Mutating a minibinder against a CdiI domain protein

The target is a bacterial protein containing a CdiI immunity protein domain. Its site spans helices and loops and mixes acidic side chains with aromatic ones.

Target sequence: MTIPDHLRRHSTRQAIDALAARFDLPNHPGMQDWEWEVADPSRLDEFIAAYEAGGLSEDERFTLMETIIQSFEDGDQAPERDPRWAHVLGLLDRNVGLHGPSIWYWSAPENDARRETFRVSLTIRDVLAKHRAWLQR

Starting 85-residue minibinder: GLREAFRDAIERIAEAEDLDAVIRKARRNLRRAKKLLRGGTEEEYRQFYAAIEELMELLPDLPKYQAYVLILDAYRRYLEREAAQ

Here is the predicted structure of the unmutated complex.
């Protein structure tokens, strides 16, 4: 199952530069997957607070959410054991228009759940299922 | 050097009988390995992503994230071996 065209979205250079400056994060030319490479489970509170504080553009919110999700994926414990993960799932659920691309990607809908693609997939798939008709339009 | 280390790692990964177990072991060091990559040179970044592409060509069913995790662990192992001399 291929990603629908309306769900194709990438982080923009402007959003990456703004977030790197805000969080004092590396921003090297070789970083092909910046939002994933700078993910850091120890900074989750900071990332989530900045997302919720407002003042970020849509591109910045999209990019920061990718970093947040990757930070949970990189963590030591299963995401569902962290109460902050349920909160983030709520943000995804309420903002499908912006985060539909992330919901599709991290659900890994082309893979069997038994093949270990992403730990976050288990719970993001519930968000995908709730919004499937809209996401597949 | 690093190219040889990546080549050796790719061969080991391609021959693994239980790739999921290899991936799980690699994930235990993921945060440390990411911090090491952040300090990498531009040439090391190029070699890193080239190794990911080579691994995915050998194992076409392997998602990029899993290839990333495996090659990143190889990078960490290389740097730690070089530091120990």
């Amino acid at each position: 199952m291929t990603i629908p065209d309306h769900l194709r979205r990438h982080s923009t250079r402007q959003a990456i530069d703004a977030l790197a400056a805000r969080f004092d994060l590396p921003n090297h030319p070789g970083m092909q997957d910046w939002e994933w490479e700078v993910a850091d489970p120890s900074r989750l509170d900071e990332f989530i607070a900045a997302y919720e504080a407002g003042g970020l553009s849509e591109d910045e919110r999209f990019t920061l959410m990718e970093t947040i999700i990757q930070s949970f994926e990189d963590g030591d414990q299963a995401p569902e054991r962290d109460p902050r993960w349920a909160h983030v799932l709520g943000l995804l659920d309420r903002n499908v228009g912006l985060h539909g691309p992330s919901i599709w990607y991290w659900s890994a809908p082309e893979n069997d759940a038994r093949r270990e693609t992403f730990r976050v997939s288990l719970t993001i798939r519930d968000v995908l299922a709730k919004h499937r008709a809209w996401l597949q339009r | 050097g690093l190219r040889e280390a990546f080549r050796d790692a790719i061969e080991r990964i391609a021959e693994a009988e239980d790739l999921d177990a290899v991936i799980r072991k690699a994930r235990r060091n993921l945060r440390r390995a990411k911090k090491l990559l952040r300090g990498g040179t531009e040439e090391e970044y190029r070699q890193f992503y080239a190794a990911i592409e080579e691994l995915m060509e050998l194992l076409p069913d392997l998602p990029k994230y899993q290839a990333y995790v495996l090659i990143l662990d190889a990078y960490r192992r290389y740097l730690e071996r070089e530091a120990a001399q």

The binder's second, third and fourth helices face the target's acidic D33, E37, E73, D74 and E116 and aromatic W36 and F118. All structures and binding effects here are predicted by computation, and none is measured. Each variant is made from, and compared with, the incumbent, the best design so far.

Y45I/Y65K is predicted to be damaging. Binder Y45 originally rests against target G30 and M31, and binder Y65 against target E73 and F118. The variant cannot be placed reliably, so contacts cannot show which lost ring matters.

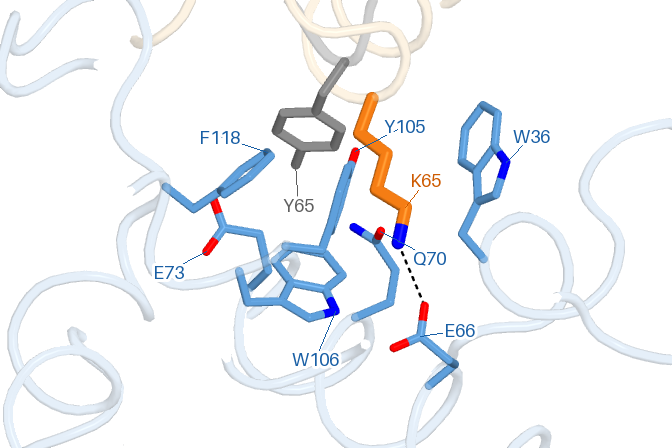
Y65K near target W36, E73 and F118, with the old side chain gray, the new one orange and target residues blue. Only one of the repeated predictions is pictured each time, with dashes for its possible hydrogen bonds; some don't hold up in repeat predictions, and the text doesn't count them.

R24E/L62Q is predicted to be tolerated, with no real gain. Binder position 24 loses its salt bridge to target E116, while the new loop glutamine only grazes target R115 and E116. The starting design remains the incumbent.

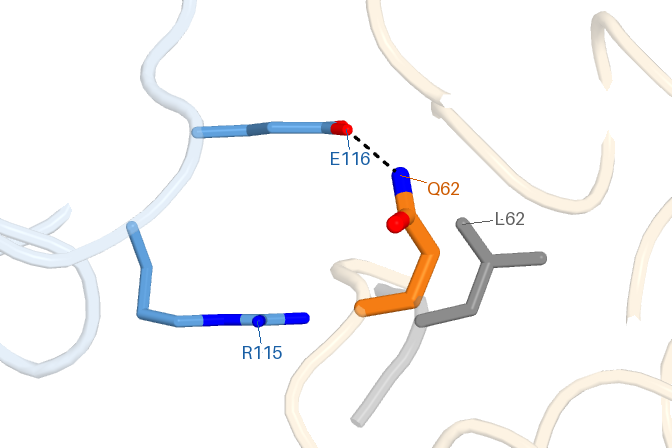
L62Q beside target R115 and E116.

For L58R/Y68R, the prediction is advantageous. Binder Y68 hardly reaches target E37, whereas arginine forms a salt bridge with target D33 and lies against W36. Its long, positive side chain plausibly suits an acid beside an aromatic ring, though L58R, without lasting target contact, may also contribute. Both mutations carry forward.

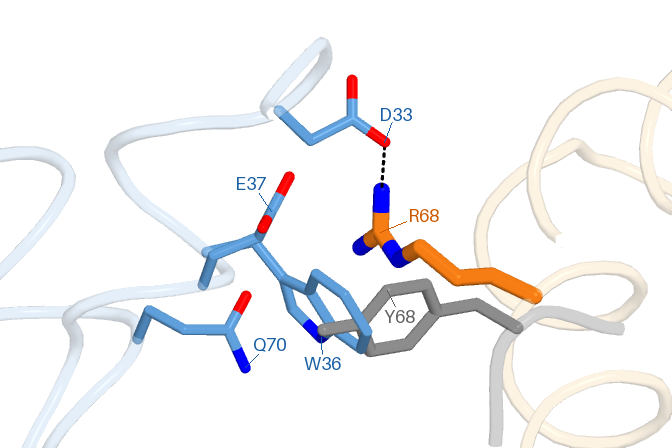
Y68R among target D33, W36, E37 and Q70.

L30V/R38Y is predicted to be advantageous and becomes the incumbent. Binder position 38 trades hydrogen bonds to the backbone of target E37 and A39 for packing against P26, and aromatic rings often pair well with proline. Either residue at binder position 30 just brushes target D74. Binder R27 also gains contacts with target E116 and T117, so the benefit may be partly indirect.

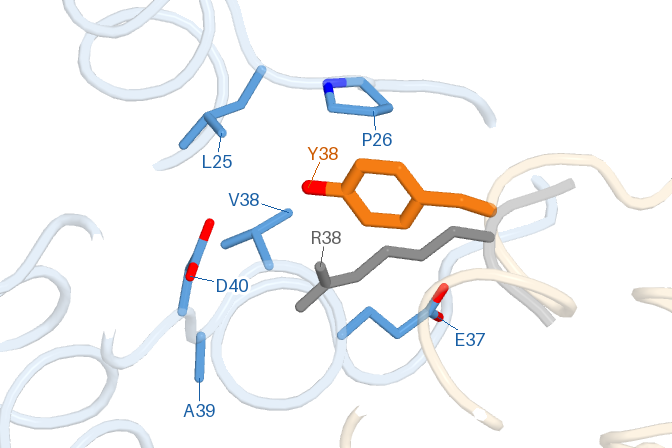
R38Y near target P26, E37, V38 and A39.

K34F/K64H is predicted to be severely damaging. In the incumbent, binder K34 pairs with target D74 and hydrogen-bonds to the W36 backbone, while binder K64 pairs with target D33. The variant has no dependable pose, but losing two positive charges at an acidic site is a plausible cause.

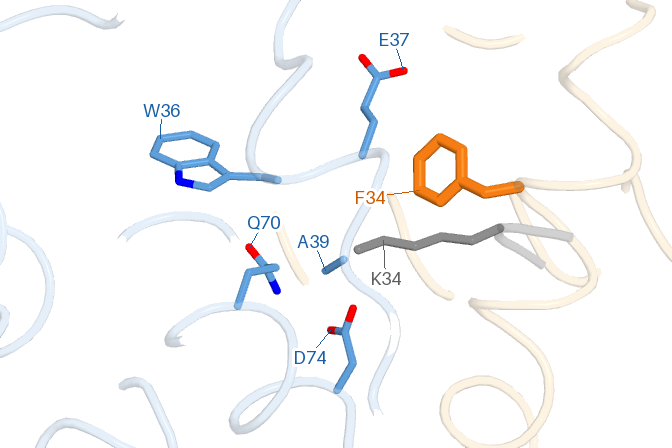
K34F near target W36, E37 and D74.

With F48M/Q66A, the predicted effect is strongly damaging. Methionine gives up the phenylalanine's packing against target W36, and alanine cannot make the glutamine's hydrogen bond to the target E116 backbone. Either loss could be responsible.

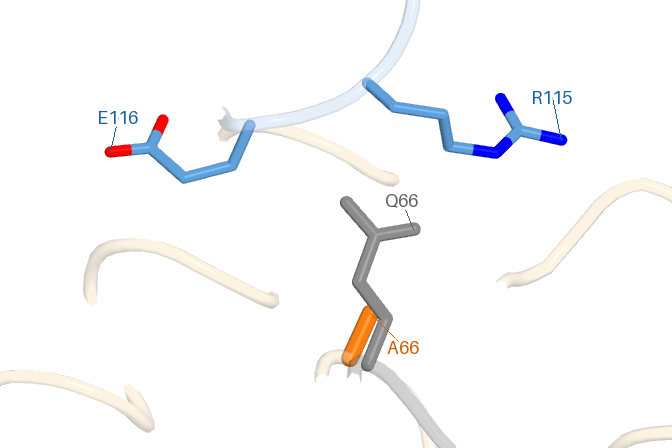
Q66A beside target R115 and E116.

R27Y/Y65F is predicted to be highly damaging. Binder R27 bridges target E73 and E116 and hydrogen-bonds to the T117 backbone, whereas tyrosine merely skims E73. Binder F65 still meets target F118, making the lost arginine the likelier cause.

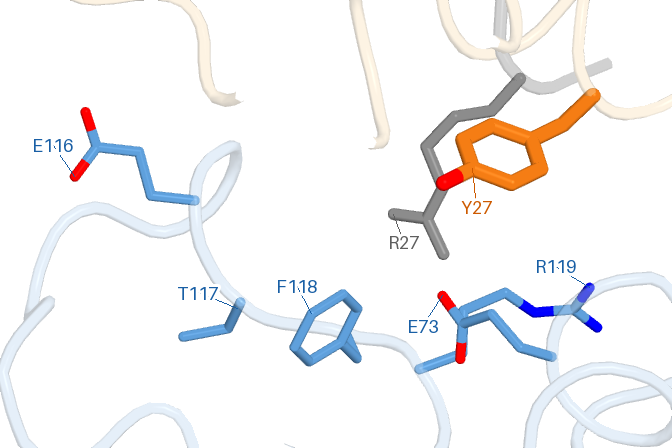
R27Y among target E73, E116, T117 and R119.

The prediction for K34L/L62F is damaging. Leucine touches target E37 but forfeits the lysine's links to target D74 and W36. Binder F62 gains packing against target R115, which apparently does not compensate.

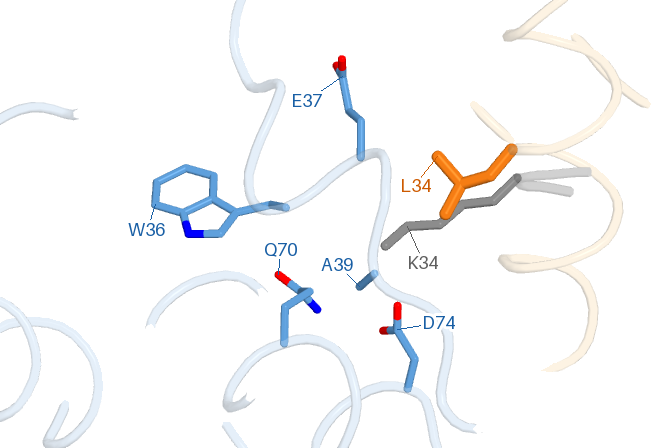
K34L near target W36, E37 and D74.

R31I/Y65W is predicted to be advantageous. Isoleucine keeps the packing against target P41 and D74 while dropping a salt bridge to D76. Tryptophan extends the tyrosine's contact with target F118 to E116 and T117, so broader coverage of this loop may explain the gain. Both mutations join the incumbent.

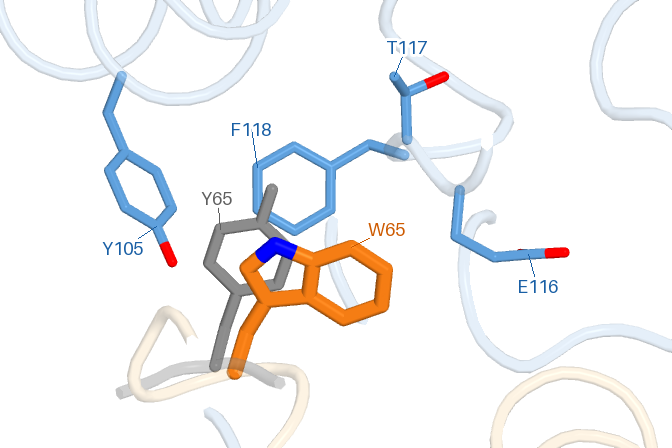
Y65W with target Y105, E116, T117 and F118.

Y45Q/Q66N is predicted to be very damaging. Binder Y45 lies along target H28, G30 and M31 and hydrogen-bonds to E37, while binder Q66 reaches the target E116 backbone. Asparagine may be too short for that bond, but the variant gives no trustworthy pose to inspect.

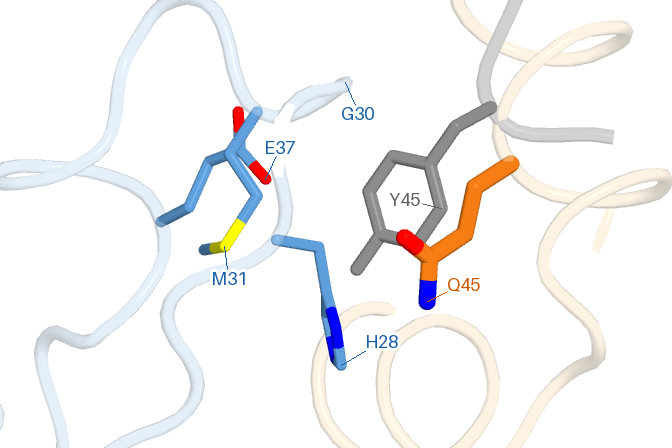
Y45Q near target H28, G30, M31 and E37.

For Y38R/R68I, the computed effect is severely damaging. The restored binder R38 hydrogen-bonds to the backbone of target E37, V38 and A39. Binder I68 keeps contact with target W36 but loses the D33 salt bridge, suggesting that packing alone is insufficient there, although removing the tyrosine may also cost something.

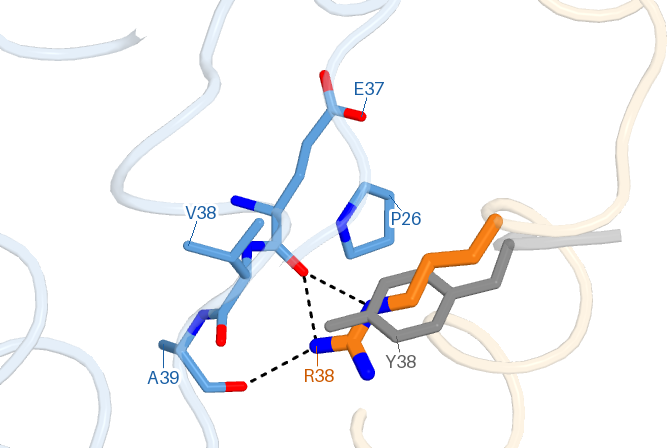
Y38R near target P26, E37, V38 and A39.

Y45Q/K64Y is predicted to be strongly damaging. It removes both the ring lying against target H28, G30 and M31 and the charge paired with target D33. The placement is too uncertain to reveal new contacts.

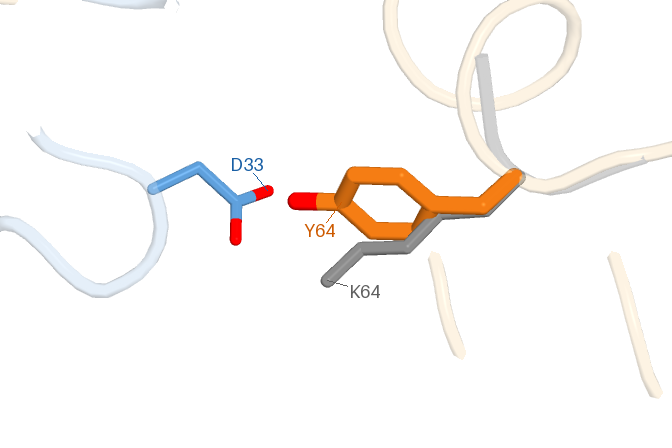
K64Y near target D33, with the variant laid onto the incumbent's pose.

D20S/W65R is highly damaging in the prediction. Serine loses the aspartate's contact with target E116. Arginine leaves target E116 and T117 for W36, Y105 and W106, keeping F118 and pairing with target E66. The binder shifts, and its R24 and R27 lose their salt bridges to target E116, which may outweigh the new contacts.

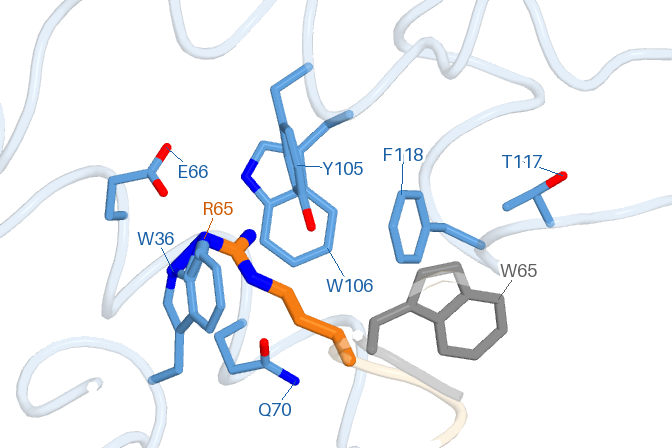
W65R among target W36, E66, Y105, W106 and F118.

Y45Q/Y75F is predicted to be tolerated, leaving the incumbent in place. Glutamine preserves contacts with target H28, G30 and E37 and hydrogen-bonds to the M31 backbone, while binder position 75 makes no lasting contact either way. This suggests that Q66N and K64Y, alone or combined with Y45Q, drive the earlier damage.

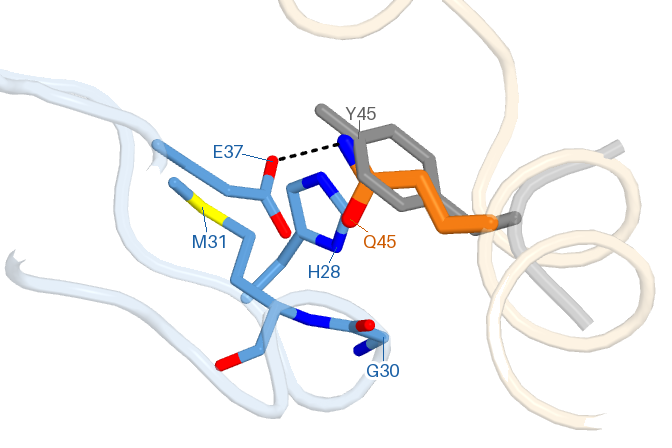
Y45Q beside target H28, G30, M31 and E37.

G40A/W65P is predicted to be severely damaging. Binder position 40 has no stable target contact before or after. Proline meets the target's aromatic residues but leaves E116 and T117, and binder R27 loses its bonds to both. Proline may also distort the fourth helix.

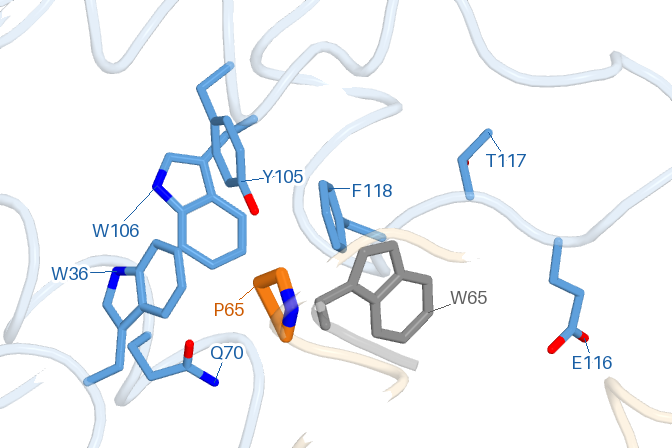
W65P near target W36, Y105, W106 and F118.

With Y49N/Q66E, the expected effect is very damaging. Binder Y49 spans target Q32, D33 and E37, whereas the smaller asparagine reaches only G30 and Q32. The new glutamate pairs with target R115 in place of the bond to the E116 backbone, and the binder's second helix loses packing against E116 too.

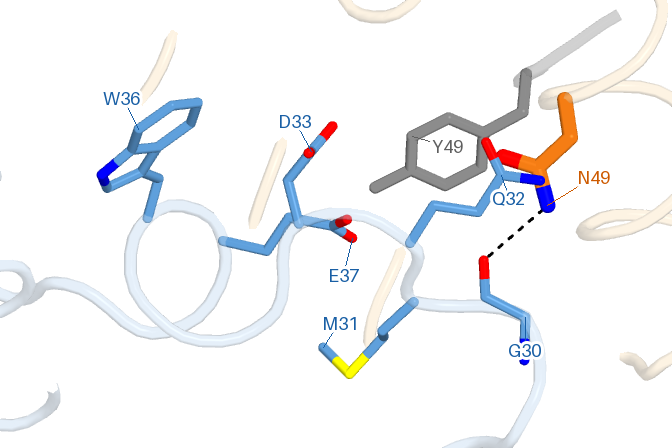
Y49N among target G30, Q32, D33 and E37.

R27S/R68E is predicted to be strongly damaging. Serine loses the salt bridges to target E73 and E116. Glutamate still touches target W36 but sets a negative charge beside D33, probably turning attraction into repulsion.

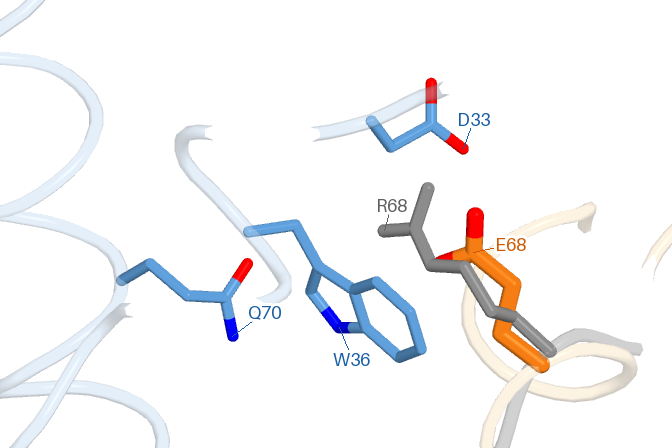
R68E near target D33, W36 and Q70.

The predicted effect of Y45R/E53D is highly damaging. Arginine gains a salt bridge to target E37 and keeps G30, but loses H28 and M31. Binder position 53 has no lasting target contact, though aspartate generally suits helices less well than glutamate. The contacts do not clearly explain so large a penalty.

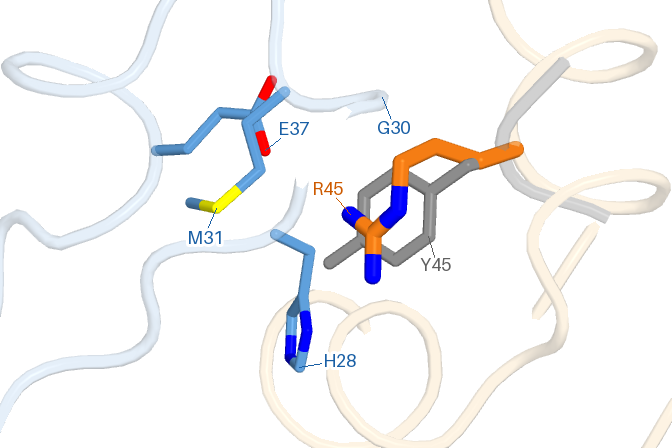
Y45R near target H28, G30, M31 and E37.

F48W/Y49W is predicted to be severely damaging. Binder position 48 loses its packing against target W36, and binder position 49 loses its hydrogen bonds to target D33 and E37. The larger rings may fit poorly, and tryptophan lacks tyrosine's hydroxyl.

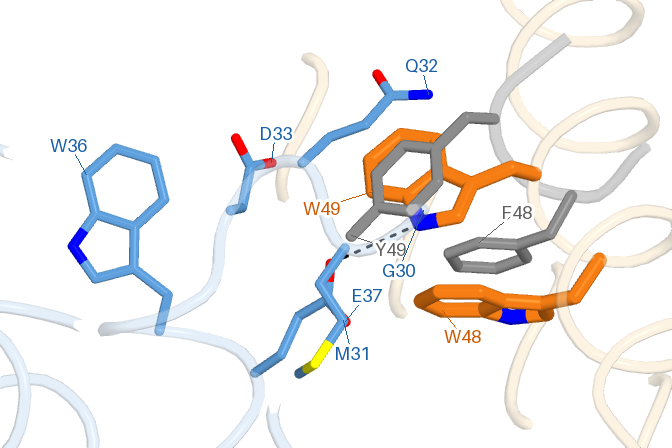
F48W/Y49W near target Q32, D33, W36 and E37.

The best design carries L30V/R31I/R38Y/L58R/Y65W/Y68R, a combination predicted to be highly advantageous over the start, with a confidently modelled interface.

Final sequence: GLREAFRDAIERIAEAEDLDAVIRKARRNVIRAKKLLYGGTEEEYRQFYAAIEELMERLPDLPKWQARVLILDAYRRYLEREAAQ

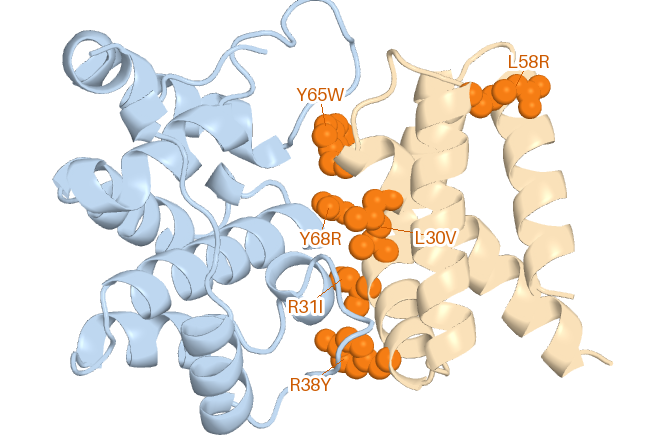
The final complex, with the target pale blue, the binder pale orange and side chains that differ from the start as orange spheres.

The predictions favor a binder that meets this target's acids with long, positive side chains: R27 for target E73 and E116, K34 for target D74, and K64 and R68 for target D33. Some salt bridges appear dispensable, since those of binder R24 and R31 disappear in variants predicted to be tolerated or advantageous.

Around these charges, the predictions favor rings matched to their surroundings: binder W65 along the target loop from E116 to F118, F48 against target W36, Y38 against target P26, and Y49 hydrogen-bonded to target D33 and E37. Binder Q66 supplies a bond to the target E116 backbone, position 45 appears to accept tyrosine or glutamine, and branched hydrophobic residues serve at positions 30 and 31.

The predictions disfavor removing the central positive charges, placing an acid beside target D33, enlarging binder positions 48 and 49 together, and putting lysine, arginine or proline at binder position 65. Because every variant changes two residues, each single-position preference remains an inference.